# Side-chain substitutions in a nanobody against UPF0235 protein GX846_02815

Target, the bacterial UPF0235 protein GX846_02815: MKKRVPDSTFTDIDARIIPKSSRNEITALEQGIVKIRVTAPPVDGLANRAVIELISKKFKIPKKNIEIISGDKSKNKRIRVHGISCLDF

Starting nanobody (VHH): QVQLVETGGGLVQAGGSLRLSCATSGFITNGDIVGWYRQAPGKERELVASIFGKRMILYADSVKGRFTISRDNAKNTISLEMNSLKPDDTAVYYCNIDRNTDDDDDNWGQGTQVTVSS

This is the structural model for those sequences.
Amino acid sequence: MKKRVPDSTFTDIDARIIPKSSRNEITALEQGIVKIRVTAPPVDGLANRAVIELISKKFKIPKKNIEIISGDKSKNKRIRVHGISCLDF
Amino acid sequence: QVQLVETGGGLVQAGGSLRLSCATSGFITNGDIVGWYRQAPGKERELVASIFGKRMILYADSVKGRFTISRDNAKNTISLEMNSLKPDDTAVYYCNIDRNTDDDDDNWGQGTQVTVSS
């Protein structure tokens, strides 16, 4: 019988997004920040979907577990990944 | 493409330990996303642990605190130390290197079976 309610079932990643890049790429920066290059244009929705797809593809995490929780219209986004813990900042 | 050979699987009782090793034919760099994944029968392959860059280490919540991923770039190896094993950890375990480029081809080895008996 499972009674535990975990208080943290996700990790948040701060990301700097560079749309209309020549390639899709994720680069680890300092302090747990990632730089995410996507080829998709900087039209709302397209770049955001490309970011989610790239994270899903590169880390093999279901897209349903990845959401942008702030910065939908900003180059600086906070991305929540459910079911994952990050041990480095 | 890079060849991947997983070893170290086996049959172990719950509470036991195993250490998996992944030999790669190509270089591992800090730009690569390396990881261990697992697939149980009837389920999708899922992330177990991943290393990205110098410092980002990701664990599935189900294995956090029990499993430790490590990378030895000089030896072209990726390892997974598994402690406090549970029957739910039973799966084929795969390592993977993603070159973090636009190349969409997934390249998987045959994996190594881990079976945890109750």

The site combined a target helix carrying Lys58 and Phe59, the adjoining Lys60, and strands that included Ile26 and residues 84 to 87. The binder's CDR2 paired backbone to backbone with target Ser85 and Leu87, while CDR1 and CDR3 reached the helix. Residues are numbered sequentially along each chain, not by an antibody scheme.

All structures and binding outcomes here were predicted by a model, not measured. Each trial made one substitution in the incumbent, the best design up to that point.

## Trial 1. Asp106Trp

Asp106, in the binder's CDR3, only grazed target Lys60. With tryptophan there, the design came out behind in the prediction. The ring packed against target Lys57, Lys58 and Lys60, but binder Asp98 lost its salt bridge to Lys60 and binder Asp102 lost contacts with target Asn24. Removing a negative charge near three lysines may have cost more than the packing returned.

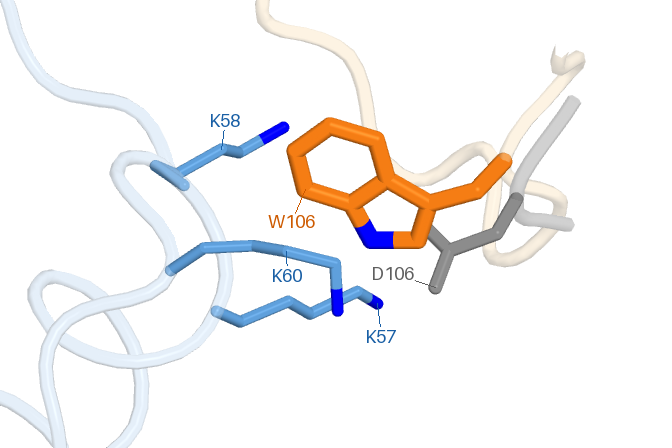
Asp106Trp beside target Lys57, Lys58 and Lys60, with the old side chain gray, the new one orange and target residues blue. Here and below, any dashes link polar atoms that lie close in one sampled model; the description keeps to bonds found in a majority of the models.

## Trial 2. Asp98Lys

Binder Asp98, also in CDR3, formed salt bridges with target Lys58 and Lys60. Reversing its charge put the design far behind, and the model found no reliable binding arrangement. A lysine would probably be repelled by the groups that had attracted the aspartate.

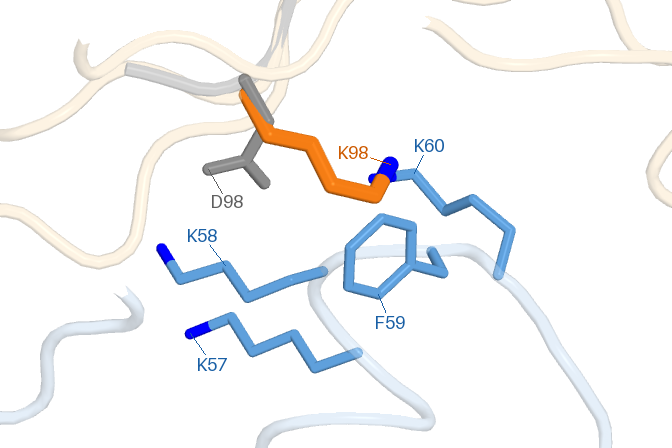
Asp98Lys laid onto the earlier design's pose, with target Lys57, Lys58, Phe59 and Lys60.

## Trial 3. Ile33Asp

In CDR1, binder Ile33 rested against target Lys58 and Phe59. The aspartate variant fell far behind and could not be placed with confidence. A carboxylate is costly to strip of water, and was probably a poor partner for the phenyl ring.

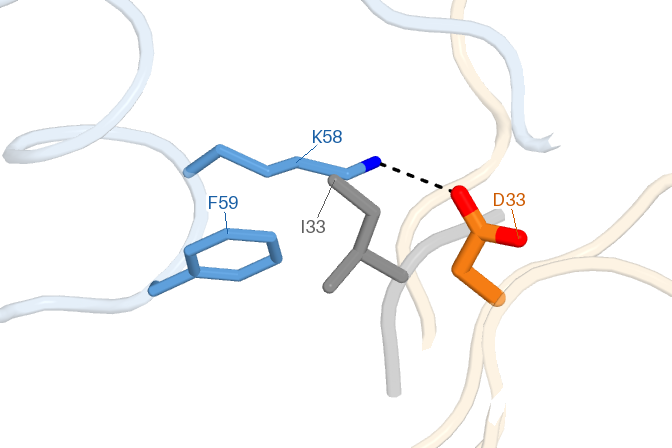
Ile33Asp with target Lys58 and Phe59.

## Trial 4. Ser50Glu

Ser50, in the binder's CDR2, lay just within reach of target Phe59. Glutamate left the design far behind in the prediction, with its position on the target uncertain. The small serine probably occupied a space unsuited to a longer, charged side chain.

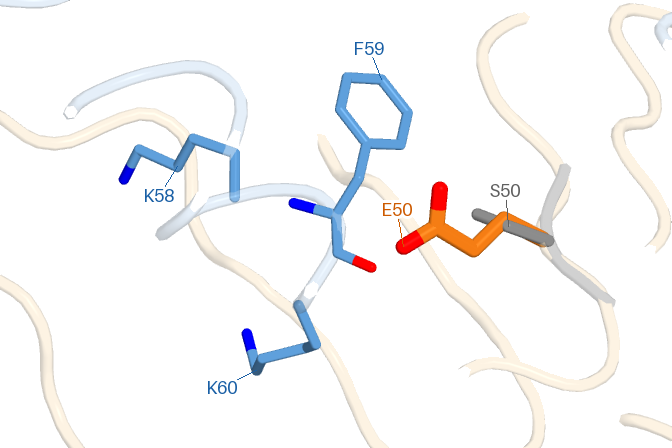
Ser50Glu laid onto the earlier design's pose, with target Lys58, Phe59 and Lys60.

## Trial 5. Asp98Glu

This substitution kept the charge with which binder Asp98 engaged target Lys58 and Lys60, and added one methylene group. The variant came out far behind, without a dependable predicted complex. Charge alone was evidently insufficient, and the shorter reach of aspartate probably mattered too.

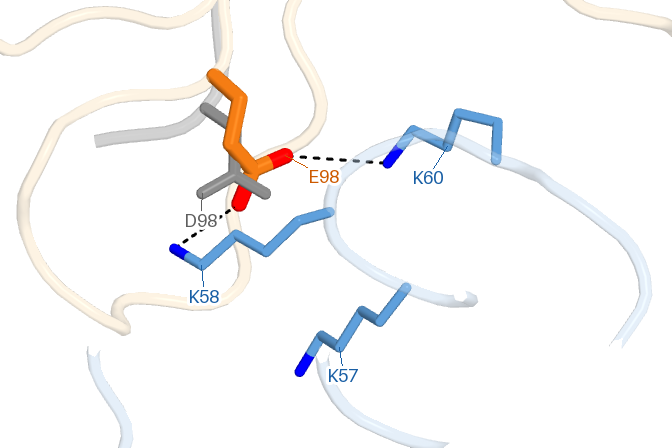
Asp98Glu with target Lys57, Lys58 and Lys60.

## Trial 6. Tyr59Met

Binder Tyr59, in CDR2, made a backbone hydrogen bond with target Ser85 and packed against target Leu87. Methionine came out ahead in the prediction, and this design became the incumbent. Both contacts persisted, and binder Ile57 now also packed against Leu87. A flexible, nonpolar side chain may have let the paired strands settle together more closely.

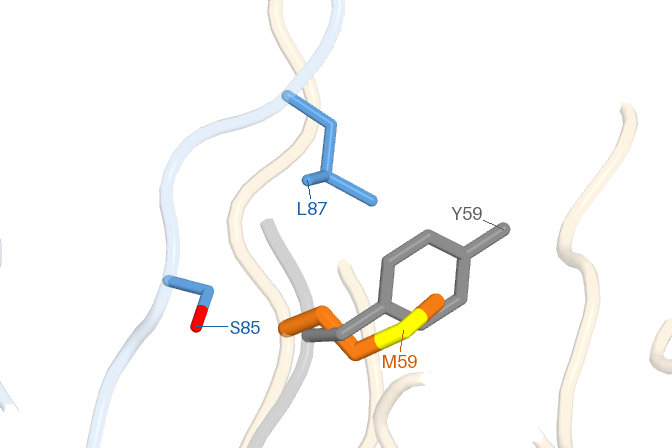
Tyr59Met with target Ser85 and Leu87.

## Trial 7. Arg55Glu

In the new incumbent, the binder's CDR2 residue Arg55 formed a salt bridge with target Asp88. Glutamate sent the design far behind. It merely brushed target Leu87 and Phe89, and binder Asp102 lost a hydrogen bond to target Asn24. The likely cause was that an attraction to Asp88 had become a repulsion.

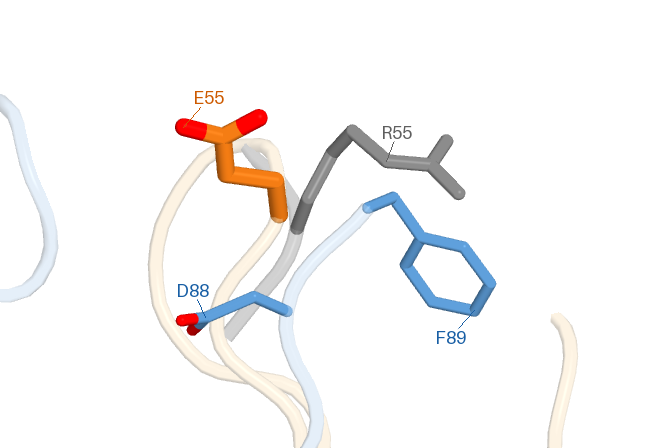
Arg55Glu with target Asp88 and Phe89.

## Trial 8. Ile33Val

Valine shortened binder Ile33, which lay against target Lys58 and Phe59, by one carbon. The prediction placed this variant behind the incumbent. Both contacts survived, while hydrogen bonds shifted: binder Gly31 and Asp98 gained backbone bonds to Lys58, binder Thr101 lost one, and binder Asn100 reached target Glu25. These gains apparently did not offset less complete nonpolar packing.

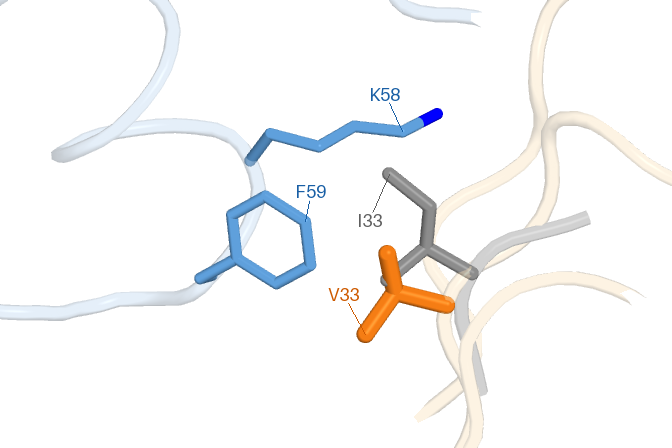
Ile33Val with target Lys58 and Phe59.

## Trial 9. Met59Glu

Binder Met59 paired with the backbone of target Ser85 and touched target Leu87. With glutamate, the design came out behind. Both contacts remained, but binder Arg55 lost its salt bridge to target Asp88, and binder Asp102 its hydrogen bonds to target Asn24. A charged group probably suited the leucine less well than methionine did.

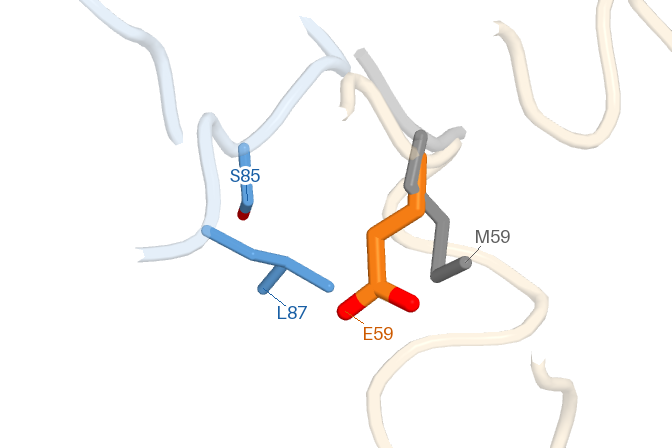
Met59Glu with target Ser85 and Leu87.

## Trial 10. Leu58Val

Binder Leu58, in CDR2, packed among target Phe59, Ile84 and Cys86. Valine came out far behind, and no trustworthy arrangement emerged. Being shorter and branched nearer the backbone, it probably could not fill this hydrophobic patch between helix and strand.

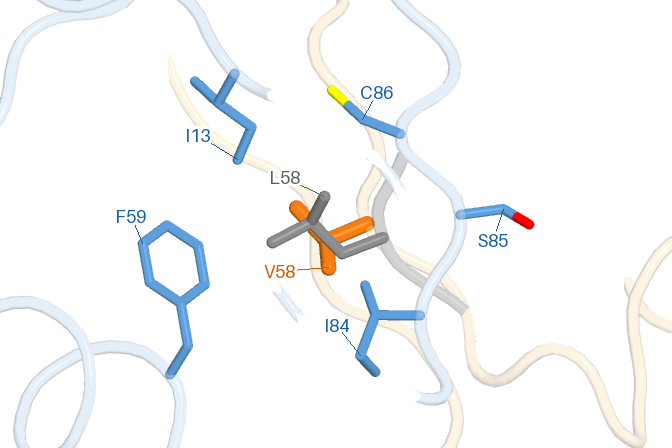
Leu58Val with target Ile13, Phe59, Ile84, Ser85 and Cys86.

## Trial 11. Met59Trp

Tryptophan next replaced binder Met59, beside target Ser85 and Leu87. The variant finished behind the incumbent. It kept the backbone bond and the packing, but the salt bridge from binder Arg55 to target Asp88 disappeared. The bulky ring may have disturbed the alignment further along the strand.

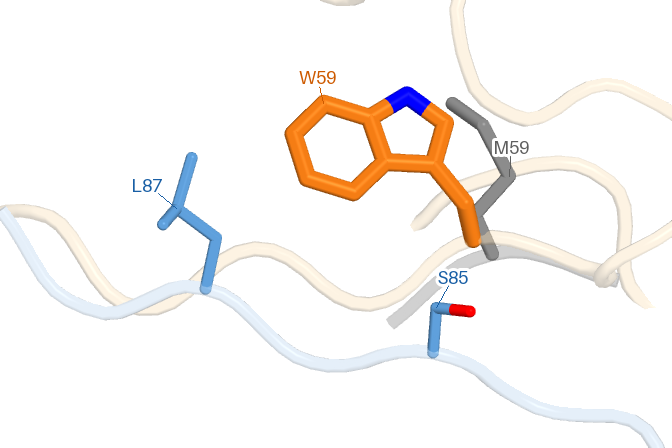
Met59Trp with target Ser85 and Leu87.

## Trial 12. Ile33Asp

Aspartate was tried again in place of binder Ile33, the neighbor of target Lys58 and Phe59, now with Met59 in the binder. It came out far behind. This time the model showed Asp33 forming a salt bridge with Lys58 but leaving Phe59. The binder's salt bridges to target Asp88 and Lys60 were lost, as was packing between binder Leu47 and target Ile61. One new ion pair apparently could not replace the nonpolar contact.

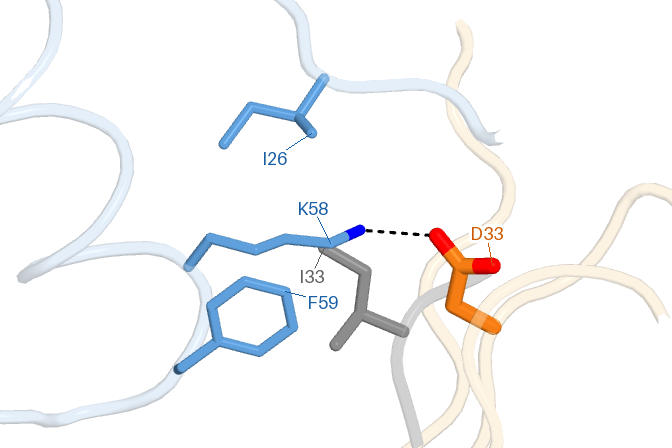
Ile33Asp with target Ile26, Lys58 and Phe59.

## Trial 13. Asn100Gln

Binder Asn100, in CDR3, hydrogen-bonded to the backbone of target Ile26. Glutamine moved the design ahead in the prediction and was carried forward with Met59. It kept that bond and added packing against target Glu25 and Lys58, presumably through its greater length. Binder Ser50 also settled against target Phe59. Among other shifts, binder Asp98 lost its salt bridge to target Lys60, which suggested that this bridge was dispensable.

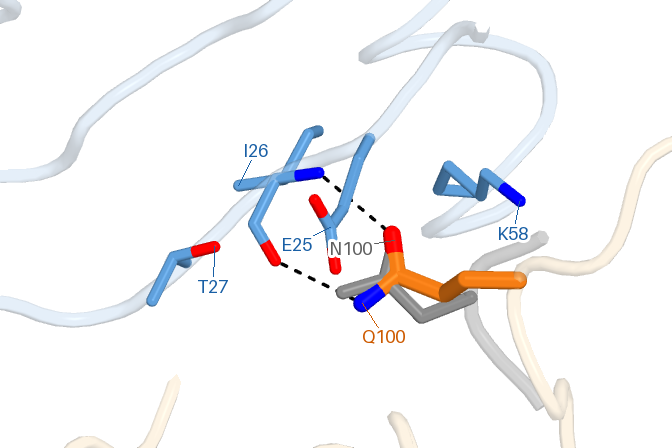
Asn100Gln with target Glu25, Ile26, Thr27 and Lys58.

## Trial 14. Asp102Ser

By now, Asp102 in the binder's CDR3 only skimmed target Ser22 and Arg23. The serine variant came out about level, and the incumbent stayed. Serine made no lasting contact with the target, so the aspartate had probably been contributing little.

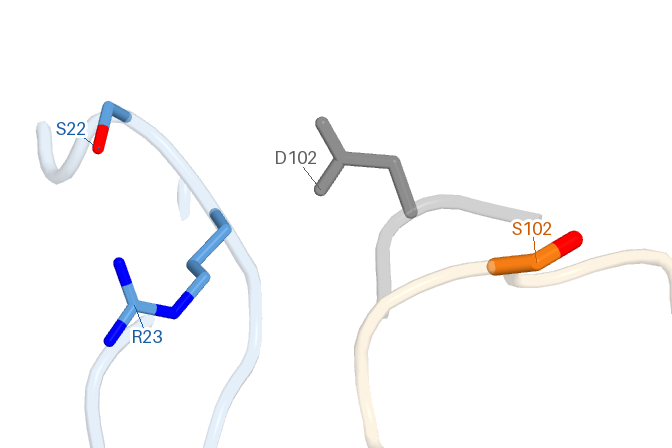
Asp102Ser with target Ser22 and Arg23.

## Trial 15. Asp102Thr

Threonine then replaced binder Asp102 at the same fringe near target Ser22 and Arg23. The prediction was essentially unchanged, and aspartate was retained. Like serine, threonine held no steady contact, consistent with a tolerant position at the edge of the interface.

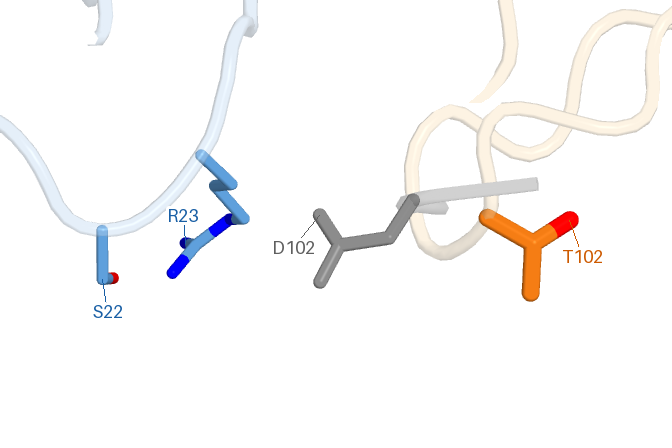
Asp102Thr with target Ser22 and Arg23.

## Trial 16. Ile33Leu

Leucine, an isomer of isoleucine, replaced binder Ile33 against target Lys58 and Phe59. The design dropped far behind, and the model could not settle on a placement. Taken with the valine and aspartate results, this suggested that the position needed isoleucine's size and branching as well as its nonpolar character.

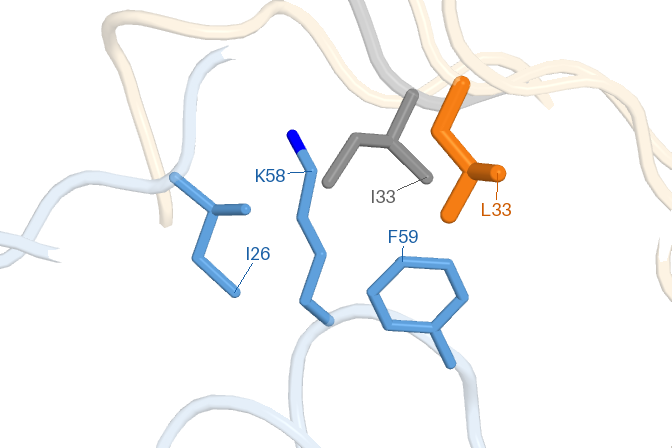
Ile33Leu with target Ile26, Lys58 and Phe59.

## Trial 17. Phe52Val

Binder Phe52, in CDR2, packed against target Ala28, Val34 and Phe59. Valine came out ahead in the prediction and joined Met59 and Gln100 in the incumbent. It still touched Ala28 and Phe59, though not Val34. Binder Tyr37 and Gln100 gained hydrogen bonds to target Lys58, while binder Ile33 and Asp98 stopped packing on it, and binder Asp61 lost a hydrogen bond to target Thr9. The smaller side chain may have allowed the binder to reseat against the helix.

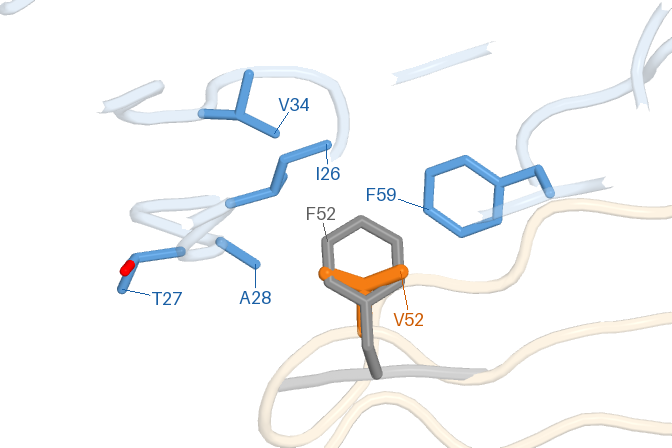
Phe52Val with target Ile26, Thr27, Ala28, Val34 and Phe59.

## Trial 18. Met59Tyr

This substitution restored the original tyrosine in place of binder Met59, next to target Ser85 and Leu87. The variant came out far behind. The position's own contacts held, but binder Ile57 no longer packed against Leu87. Binder Asp61 regained its bond to target Thr9 while losing contact with target Ile84 and the Ser85 backbone. As in trial 6, methionine's advantage appeared to lie in how its neighbors fitted.

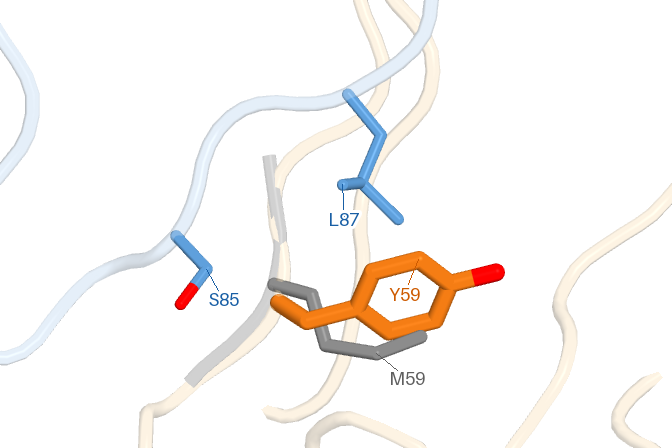
Met59Tyr with target Ser85 and Leu87.

## The final design and what the target favored

The best design, from trial 17, carried Phe52Val, Tyr59Met and Asn100Gln. It came out far ahead of the start in the prediction, with a confidently modelled interface.

Final nanobody: QVQLVETGGGLVQAGGSLRLSCATSGFITNGDIVGWYRQAPGKERELVASIVGKRMILMADSVKGRFTISRDNAKNTISLEMNSLKPDDTAVYYCNIDRQTDDDDDNWGQGTQVTVSS

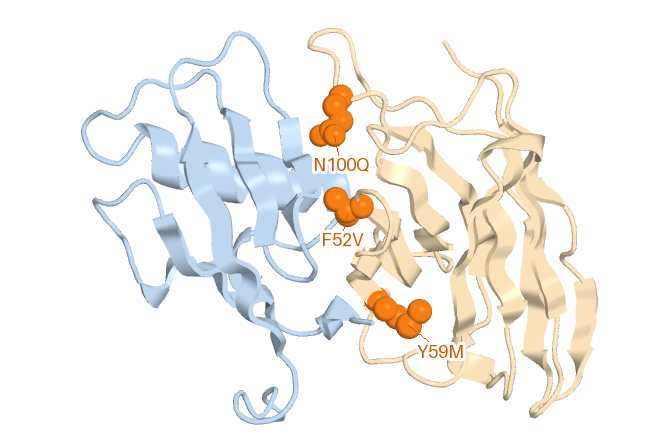
The final complex, with the target pale blue, the binder pale orange and side chains that differ from the start as orange spheres.

The predictions favored closely fitted, uncharged side chains around target Phe59. Binder position 33 preferred isoleucine, and position 58 preferred leucine to valine. Position 52 did better with valine than phenylalanine, and position 50 with serine than glutamate. Binder framework residues Tyr37 and Leu47 completed this patch, although they were never varied.

Along target residues 83 to 87, the modelled interface rested on backbone hydrogen bonds from binder positions 57, 59 and 61, with flexible methionine favored at 59. Near target Lys58, the predictions favored the short acid Asp98 and the longer amide Gln100 in the binder, the latter also bonding to the backbone of target Ile26. Binder position 102 tolerated small polar replacements.

The predictions argued against acids beside target Phe59, a lysine or longer acid at binder position 98, and aromatic rings or glutamate at binder position 59. They also disfavored tryptophan at binder position 106 and glutamate at 55, although Arg55 was not among the final design's main contacts. Even conservative substitutions were risky where side chains fitted closely.